Researcher: The target is a 2'-5' RNA ligase superfamily-domain-containing protein from leotiomyceta.

Target sequence: MTTSNSHQSSSAPYTADKYARRADHHTPNTAQEEEDSYILALHTDPEHHKRVTALRTQYFPPKLNKLSAHIALFRALPGSHLATIEADISAAAEKQQSFPIATGKAYLLGHGVAIDANIPPARGIYNGLKEKWEDFLSKQDKSFKAHYTIQNKVEDGVPQRTLEELQKNFEGSQGQVDGLSLYRYDRGHWRHMRDFMFPR

Starting nanobody, numbered sequentially along the chain: ELQLVESGGGLVQAGGSLTVSCAASGRTFSKLDMGWSRQAPGKERELVAVIFGGGDIYYADTVKGRFTISRDNAKNTLYLQMNSLKPEDTAMYYCAAYYPLIEGLDYWGQGTQVTVSG

Predicted structure:
């Protein structure tokens, strides 16, 4: 059955009713065919940020490495809702206190390696915003696992060796999550837009 | 959903040239980092080339100077021009898309076979 219209058989009728024919896993559920895409990430203290970015610099292929280390809460927020999104982020940040972050275990992810982050309060921030944004989130943004990607786009075999090195040699990093940062995806890199810092 | 379909593979003599293509479906093509990987029989898959959404390009050392990656955003198509082909370039060539900058999420095509004889 050729079913461009009937491919609305994706999950639940709600995904089929308004924007189903345009949705994919990475496209927000909006009426727009093209729109700017925004990323919401955690902001951490400079010393922790520097330590985790150093891992990424060490293990990410240098010519492919376009970003410092980051933990994304949402990766494809729609520009058509930007004013609401900024207001909601601001409100969430105003009521959040800084909280500790510690790196967890390294693991294979895609064609590379990620490191878990143990940050239970981040789940609360994510859940609160997800509840407000459910109707327009992309499918991928409806789930969240806090992590740093420190390696990707490497040959087979390399990630397993990296994992073994980290398990033996990486003593971890600890710091503070002290805010949220909003970026716009701009042709291969993240353009910083705004920080939303937590009160002390 | 993003779908990637490779084409243009085939048999070619050593020293010859071949272009493989990847047709992408989906509205986010211009925002994706895209690339080619290959897997020879009995070998692990290796990254060949990447073109970032902003136009920056990476090549593996084994193909620099011989292969050229390009994209046509109007046609949602990724290309790999392969010149000066060697028998060791024989592999299944896979198109891949990475979103945005590969937070562990990759899309892959089914591959197209390139066989270099001689």
């Amino acid at each position: 059955m050729t079913t461009s219209n009937s491919h609305q058989s994706s999950s639940a009728p709600y995904t089929a009713d308004k924007y189903a024919r345009r949705a994919d896993h990475h496209t927000p559920n909006t009426a727009q065919e093209e729109e700017d895409s925004y990323i919401l990430a955690l902001h951490t203290d400079p010393e922790h940020h520097k330590r985790v970015t150093a891992l990424r610099t060490q293990y990410f292929p240098p010519k492919l490495n376009k970003l410092s280390a980051h933990i994304a809460l949402f990766r494809a927020l729609p520009g058509s809702h930007l004013a609401t999104i900024e207001a909601d982020i601001s409100a969430a940040a105003e009521k959040q206190q800084s909280f500790p972050i510690a790196t967890g275990k390294a693991y294979l992810l895609g064609h590379g390696v990620a490191i878990d982050a143990n940050i239970p309060p981040a789940r609360g921030i994510y859940n609160g915003l997800k509840e407000k944004w459910e109707d327009f989130l992309s499918k991928q943004d409806k789930s969240f696992k806090a992590h740093y990607t420190i390696q990707n786009k490497v040959e087979d075999g390399v990630p397993q060796r990296t994992l073994e090195e980290l398990q033996k040699n990486f003593e971890g990093s600890q710091g503070q999550v002290d805010g949220l940062s909003l970026y716009r995806y701009d042709r291969g890199h993240w353009r910083h837009m705004r920080d939303f810092m937590f009160p002390r | 959903e993003l779908q990637l379909v490779e084409s243009g593979g085939g048999l070619v003599q050593a020293g010859g040239s071949l272009t493989v293509s990847c047709a992408a479906s989906g509205r986010t093509f211009s925002k994706l980092d895209m690339g080619w990987s290959r897997q020879a029989p009995g070998k692990e898959r290796e990254l060949v080339a990447v073109i970032f959404g902003g136009g920056d390009i990476y090549y593996a050392d084994t193909v620099k100077g011989r292969f050229t990656i390009s994209r046509d955003n109007a046609k949602n198509t990724l290309y790999l021009q392969m010149n000066s082909l060697k028998p060791e370039d024989t592999a299944m060539y896979y198109c891949a898309a990475y979103y945005p900058l590969i937070e562990g999420l990759d899309y892959w095509g089914q591959g197209t076979q390139v066989t270099v004889s001689g």

Modeller: The structures and the changes in binding described here are all predictions, not measurements.

Researcher: What does E103H, in the nanobody's CDR3, do?

Modeller: It gives a predicted loss, so the starting design remains the reference. E103 hydrogen-bonds to target H70. Histidine replaces its flexible, acidic side chain with a mostly neutral ring, and the variant cannot be placed reliably on the target. Losing the carboxylate may be the cause.

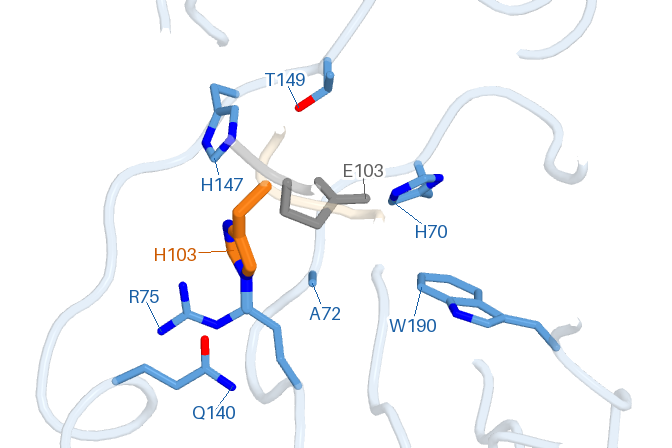
E103H near target H70, R75 and T149, with the old side chain gray, the new one orange and target residues blue. The close-ups each come from a single predicted structure, whose polar contacts are dashed; only those that persist from model to model count as bonds in the text.

Researcher: And G53A, in CDR2?

Modeller: Predicted binding is essentially unchanged, and the reference keeps glycine. G53 only grazes target Y185, R187 and G188. Alanine adds a methyl group and rests against R187, a contact that seems to be tolerated without contributing much.

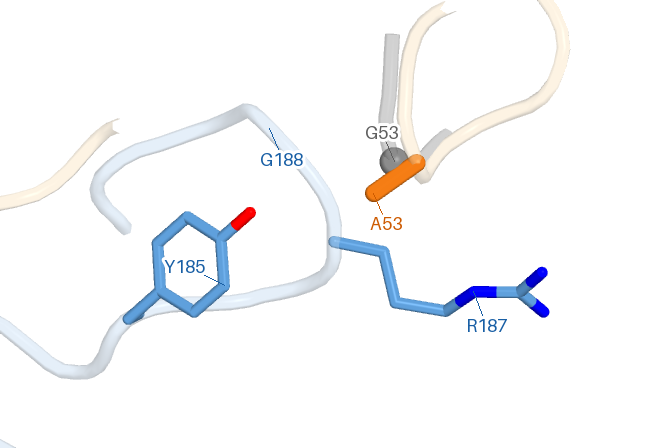
G53A beside target Y185, R187 and G188.

Researcher: How does D106L fare in CDR3?

Modeller: It is predicted to destabilize the complex and is dropped. D106 hydrogen-bonds to target H111, whereas the leucine variant has no dependable binding position. Leucine branches much as aspartate does but has no polar side-chain atoms, which suggests that shape alone is not enough here.

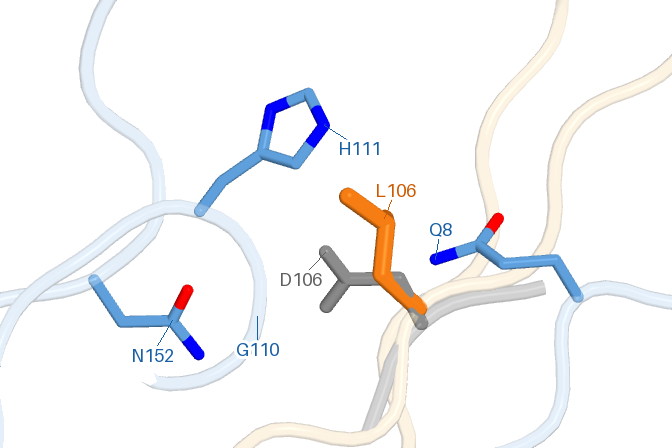
D106L with target G110, H111 and N152.

Researcher: What about D106E at the same position?

Modeller: That is a large predicted gain, and the variant becomes the reference. Glutamate keeps the hydrogen bond to target H111, adds one to that residue's backbone, and packs against G110 and H111. The charge is the same, so the extra methylene probably lets the carboxylate settle more closely into this loop. Elsewhere, binder K31 loses its packing against target Y185.

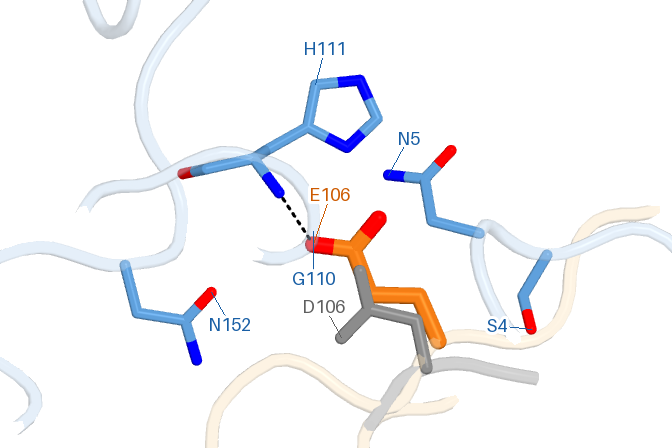
D106E with target G110, H111 and N152.

Researcher: With E106 in place, what follows from E103D?

Modeller: A large predicted loss, so E103 stays. In the current reference, it forms a salt bridge with R56 on a target helix and lies against T149 on a strand. Aspartate hydrogen-bonds to T149 but loses the salt bridge. It has the same charge on a shorter side chain, and apparently cannot reach the arginine.

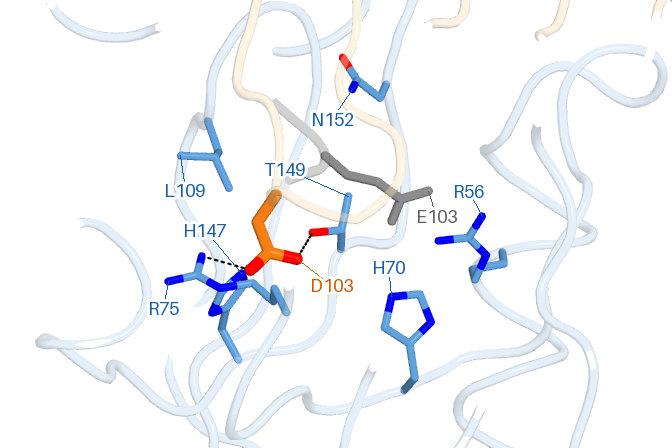
E103D among target R56, H70 and T149.

Researcher: Suppose F52Y in CDR2 comes together with Y99D and E106S in CDR3.

Modeller: The combination is predicted to destabilize the complex severely, and none of it is kept. In the reference, F52 packs against target L64 and K66, Y99 against target H26, and E106 holds the target loop at G110 and H111. The variant has no trustworthy placement. Removing the ring at 99 or the long acid at 106 could be costly, but neither can be separated from the added hydroxyl at 52.

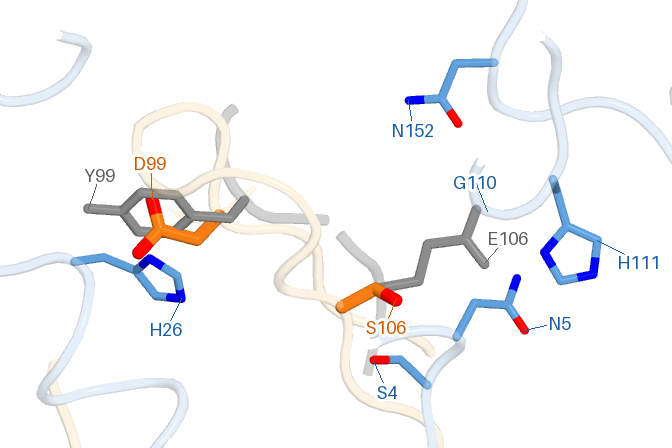
E106S and Y99D, laid onto the reference's pose, with target H26, G110 and H111.

Researcher: What happens with E103Y?

Modeller: Predicted binding falls sharply, and the reference stands. Tyrosine has no negative charge to replace glutamate's salt bridge with target R56, and its ring needs more room beside T149. Either could matter, though the modelled complex is too uncertain to show where the ring goes.

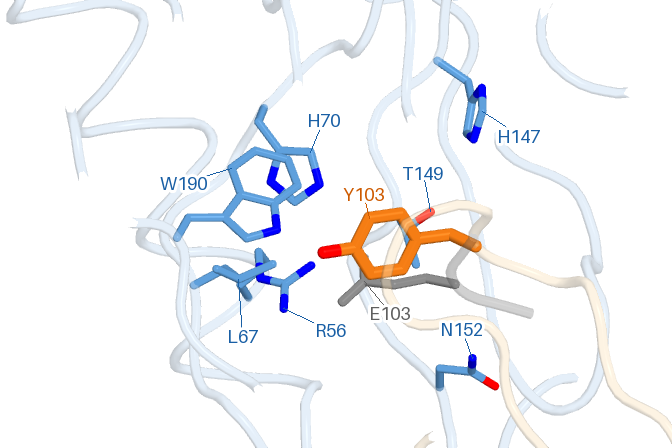
E103Y among target R56, H70, H147 and T149.

Researcher: And Y99I, L101I and G104T together, all in CDR3?

Modeller: They produce a large predicted loss and are set aside. Binder Y99 lies against target H26, L101 nestles among target I39, R75, A76 and Y185, and G104 skims target L109, G110 and N152. No reliable arrangement emerges for the variant. All the new side chains branch next to the backbone, which might restrict the loop's shape, but no single substitution can be blamed.

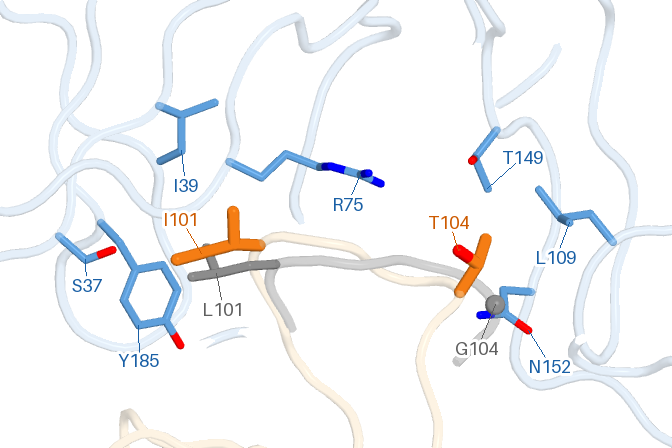
L101I and G104T with target I39, R75, L109 and Y185.

Researcher: What does Y98E do in CDR3?

Modeller: It is predicted to destabilize the complex greatly, so tyrosine stays. Y98 packs against target K153. An acid might seem a natural partner for lysine, yet the variant finds no convincing position on the target. Lysine also has a long hydrocarbon stem, and a broad ring against it may matter more here than an opposite charge.

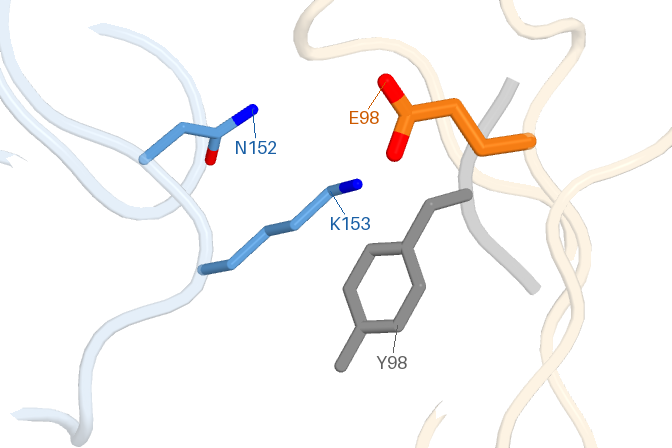
Y98E beside target N152 and K153.

Researcher: And Y98M?

Modeller: Again a large predicted loss, with no change of reference. The way this variant binds is unresolved, so nothing can be seen to replace tyrosine's packing against target K153. Methionine is hydrophobic but narrow and flexible, which suggests that the position needs a flat aromatic surface.

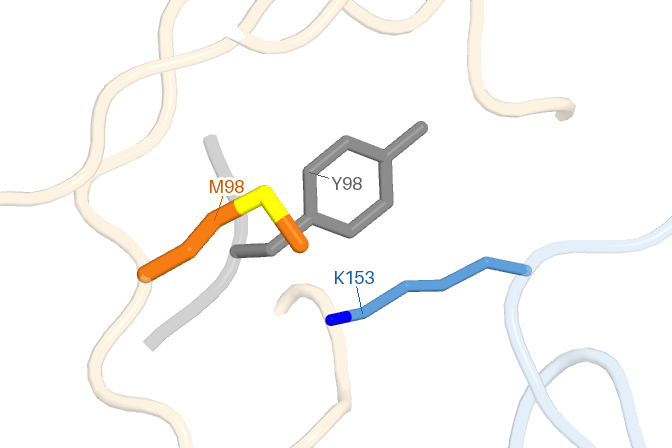
Y98M beside target K153.

Researcher: Further along CDR3, how does I102Y compare?

Modeller: It is predicted to stabilize the complex, and joins E106 in the reference. Isoleucine packs against target R75 and Q140, and tyrosine keeps both while reaching H147. The backbones of binder L101 and E103 also gain hydrogen bonds to target R75 and T149, respectively, although L101 loses its packing with A76. The larger ring probably fills this space better and helps seat its neighbours.

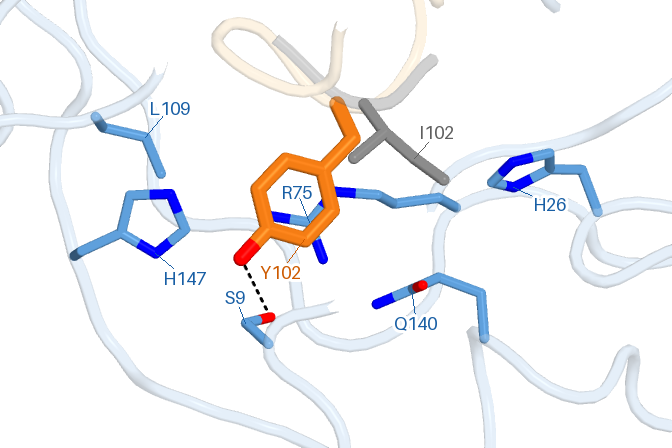
I102Y among target R75, Q140 and H147.

Researcher: What about D33Q, in the nanobody's CDR1?

Modeller: The result is a large predicted loss, and it is not kept. Binder D33, which forms a salt bridge with target K153 in the starting design, only brushes K153 and Y185 in this reference. Glutamine hydrogen-bonds to K153, while binder R45 loses a backbone hydrogen bond to target D156. Removing a negative charge near the lysine may cost more than the new bond returns, though the contacts do not fully explain the size of the loss.

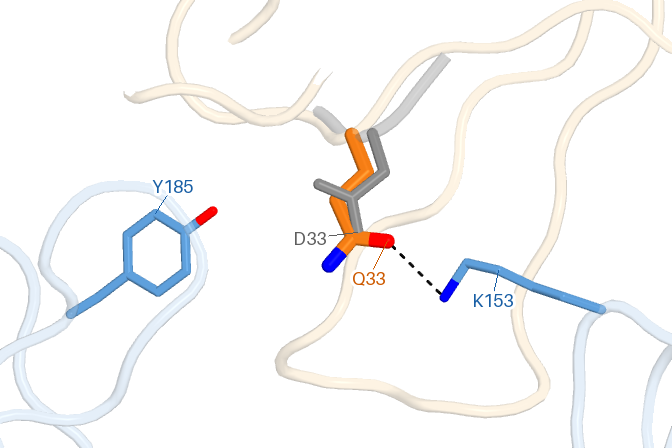
D33Q with target K153 and Y185.

Researcher: Back in CDR3, what comes of Y98W?

Modeller: It is about neutral for predicted binding, so the reference retains Y98. Tryptophan packs against target K153 as tyrosine does. Binder E46 also no longer sits close to the like-charged target E155, with no evident net benefit. Set beside glutamate and methionine, this supports a preference for an aromatic ring at 98.

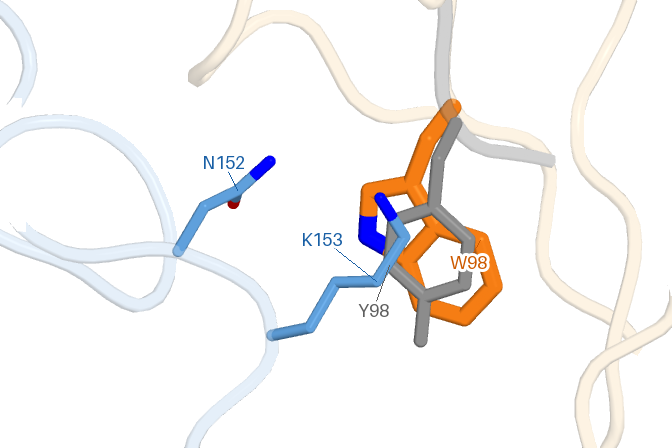
Y98W beside target N152 and K153.

Researcher: What if D33E in CDR1 is combined with F52D and G53V in CDR2?

Modeller: That brings a predicted gain, and all three enter the reference. Binder E33 forms a salt bridge with target K153, which aspartate hardly contacted. D52 trades phenylalanine's packing against target L64 and K66 for a salt bridge with K66. V53 lightly touches target Y185 and R187, where glycine had no steady contact. The nanobody shifts, and its L105 stops packing against target H26. Pairing acids with the lysines plausibly helps, but the gain belongs to the set as a whole.

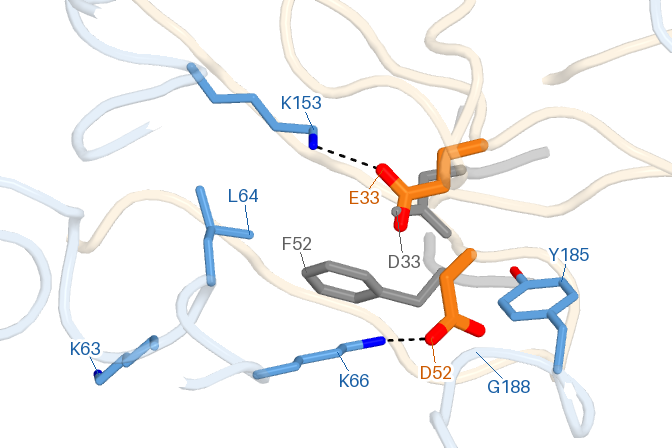
F52D and D33E with target L64, K66, K153 and Y185.

Researcher: How does Y58I fare in CDR2?

Modeller: It is predicted to destabilize the complex, so Y58 remains. Tyrosine lies across K63 and L64 on a target helix, while isoleucine contacts only L64. The nanobody moves, and its T28 loses packing against target D24. Binder E44 draws away from the like-charged target E155, but that relief apparently does not make up for the reduced packing.

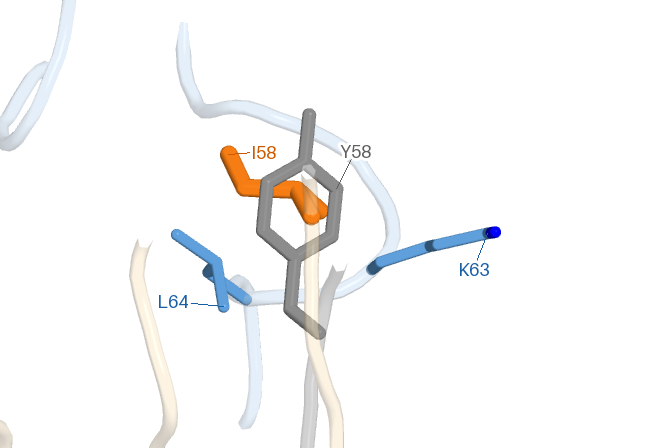
Y58I beside target K63 and L64.

Researcher: And E106G, in CDR3?

Modeller: A large predicted loss follows, and glutamate is retained. Glycine gives up the packing against target G110 and H111 and the hydrogen bonds to H111, leaving only a faint touch. As the nanobody repositions, its R45 gains a salt bridge with target D156 and its Y98 a hydrogen bond to H111, while its E44 and V50 lose packing against D156 and K153, respectively. The new contacts seem a poor replacement for glutamate's hold on the loop.

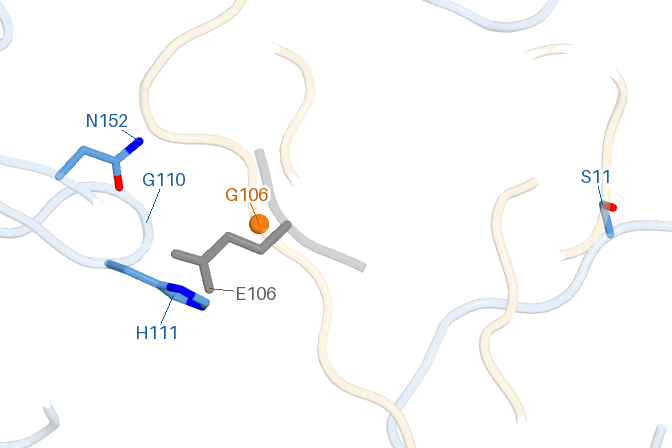
E106G with target G110, H111 and N152.

Researcher: What do E103H, G104W and L105W do together in CDR3?

Modeller: They are predicted to destabilize the complex strongly and are discarded. In the reference, E103 pairs with target R56 and packs against F60 and T149, while binder G104 and L105 make only glancing contacts. The variant's position on the target is uncertain. Histidine at 103 was already unfavorable alone in the starting design. Adjacent tryptophans may add crowding, but their share is unknown.

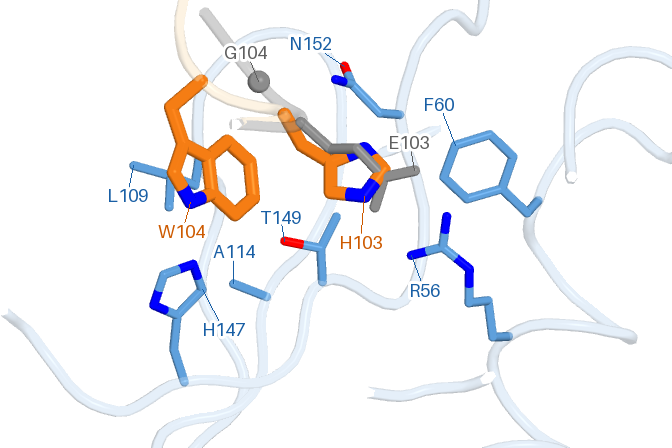
E103H and G104W among target R56, F60, L109 and T149.

Researcher: And V53E in CDR2 with Y98W and Y102E in CDR3?

Modeller: Together they give a predicted loss, leaving the reference as it is. Where valine made light contact, E53 packs against target Y185 and R187 and hydrogen-bonds to Y185 and the G188 backbone. W98 still lies against target K153. E102 exchanges tyrosine's packing with target R75, Q140 and H147 for contact with H26 and a hydrogen bond to Q140. The nanobody shifts, losing V50's packing against target K153 and L101's backbone hydrogen bond to target R75. Since Y98W alone was neutral earlier, the missing ring at 102 is a reasonable suspect, though its effect is not isolated.

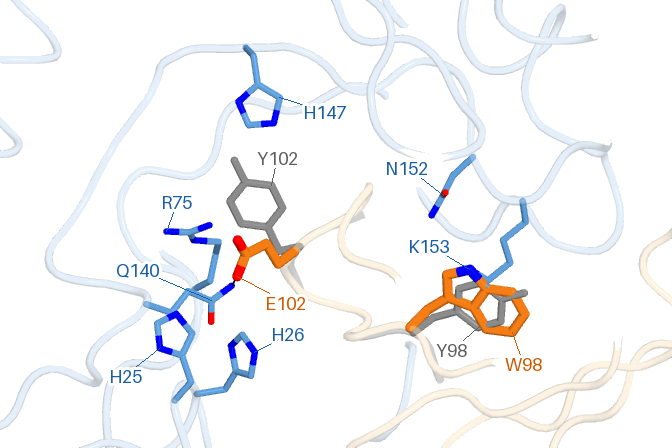
Y102E and Y98W with target H26, R75, Q140, H147 and K153.

Researcher: Which design is best overall?

Modeller: The one carrying D33E, F52D, G53V, I102Y and D106E. It shows a large predicted gain over the start, and its interface is modelled with confidence.

Final sequence: ELQLVESGGGLVQAGGSLTVSCAASGRTFSKLEMGWSRQAPGKERELVAVIDVGGDIYYADTVKGRFTISRDNAKNTLYLQMNSLKPEDTAMYYCAAYYPLYEGLEYWGQGTQVTVSG

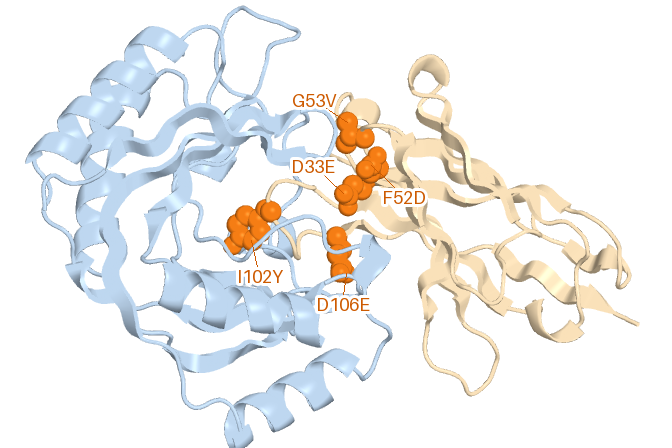
The whole final complex, with the target pale blue, the binder pale orange and side chains that differ from the start as orange spheres.

Researcher: What does this target want from a binder?

Modeller: The predictions favor a CDR3 with acids long enough to reach their partners: glutamate at 103 for target R56, and at 106 for the target loop at G110 and H111. Aspartate is much poorer at both. They also favor aromatic rings, with tyrosine at 102 against target R75, Q140 and H147, tyrosine or tryptophan at 98 against target K153, and tyrosine at 58 in CDR2 across target K63 and L64.

Acids at binder 33 and 52 complement target K153 and K66, though their predicted benefit appears only in combination with V53. Binder Y99 against target H26, and L101 among target I39, R75, Y185 and W190, supply further packing, but neither is varied alone.

The predictions argue against shortening or neutralizing the CDR3 glutamates, replacing the acid at binder 33 with glutamine, or giving up the rings at 58 and 98. They also show that a new hydrogen bond need not repay the charge pairing or packing surrendered to make it.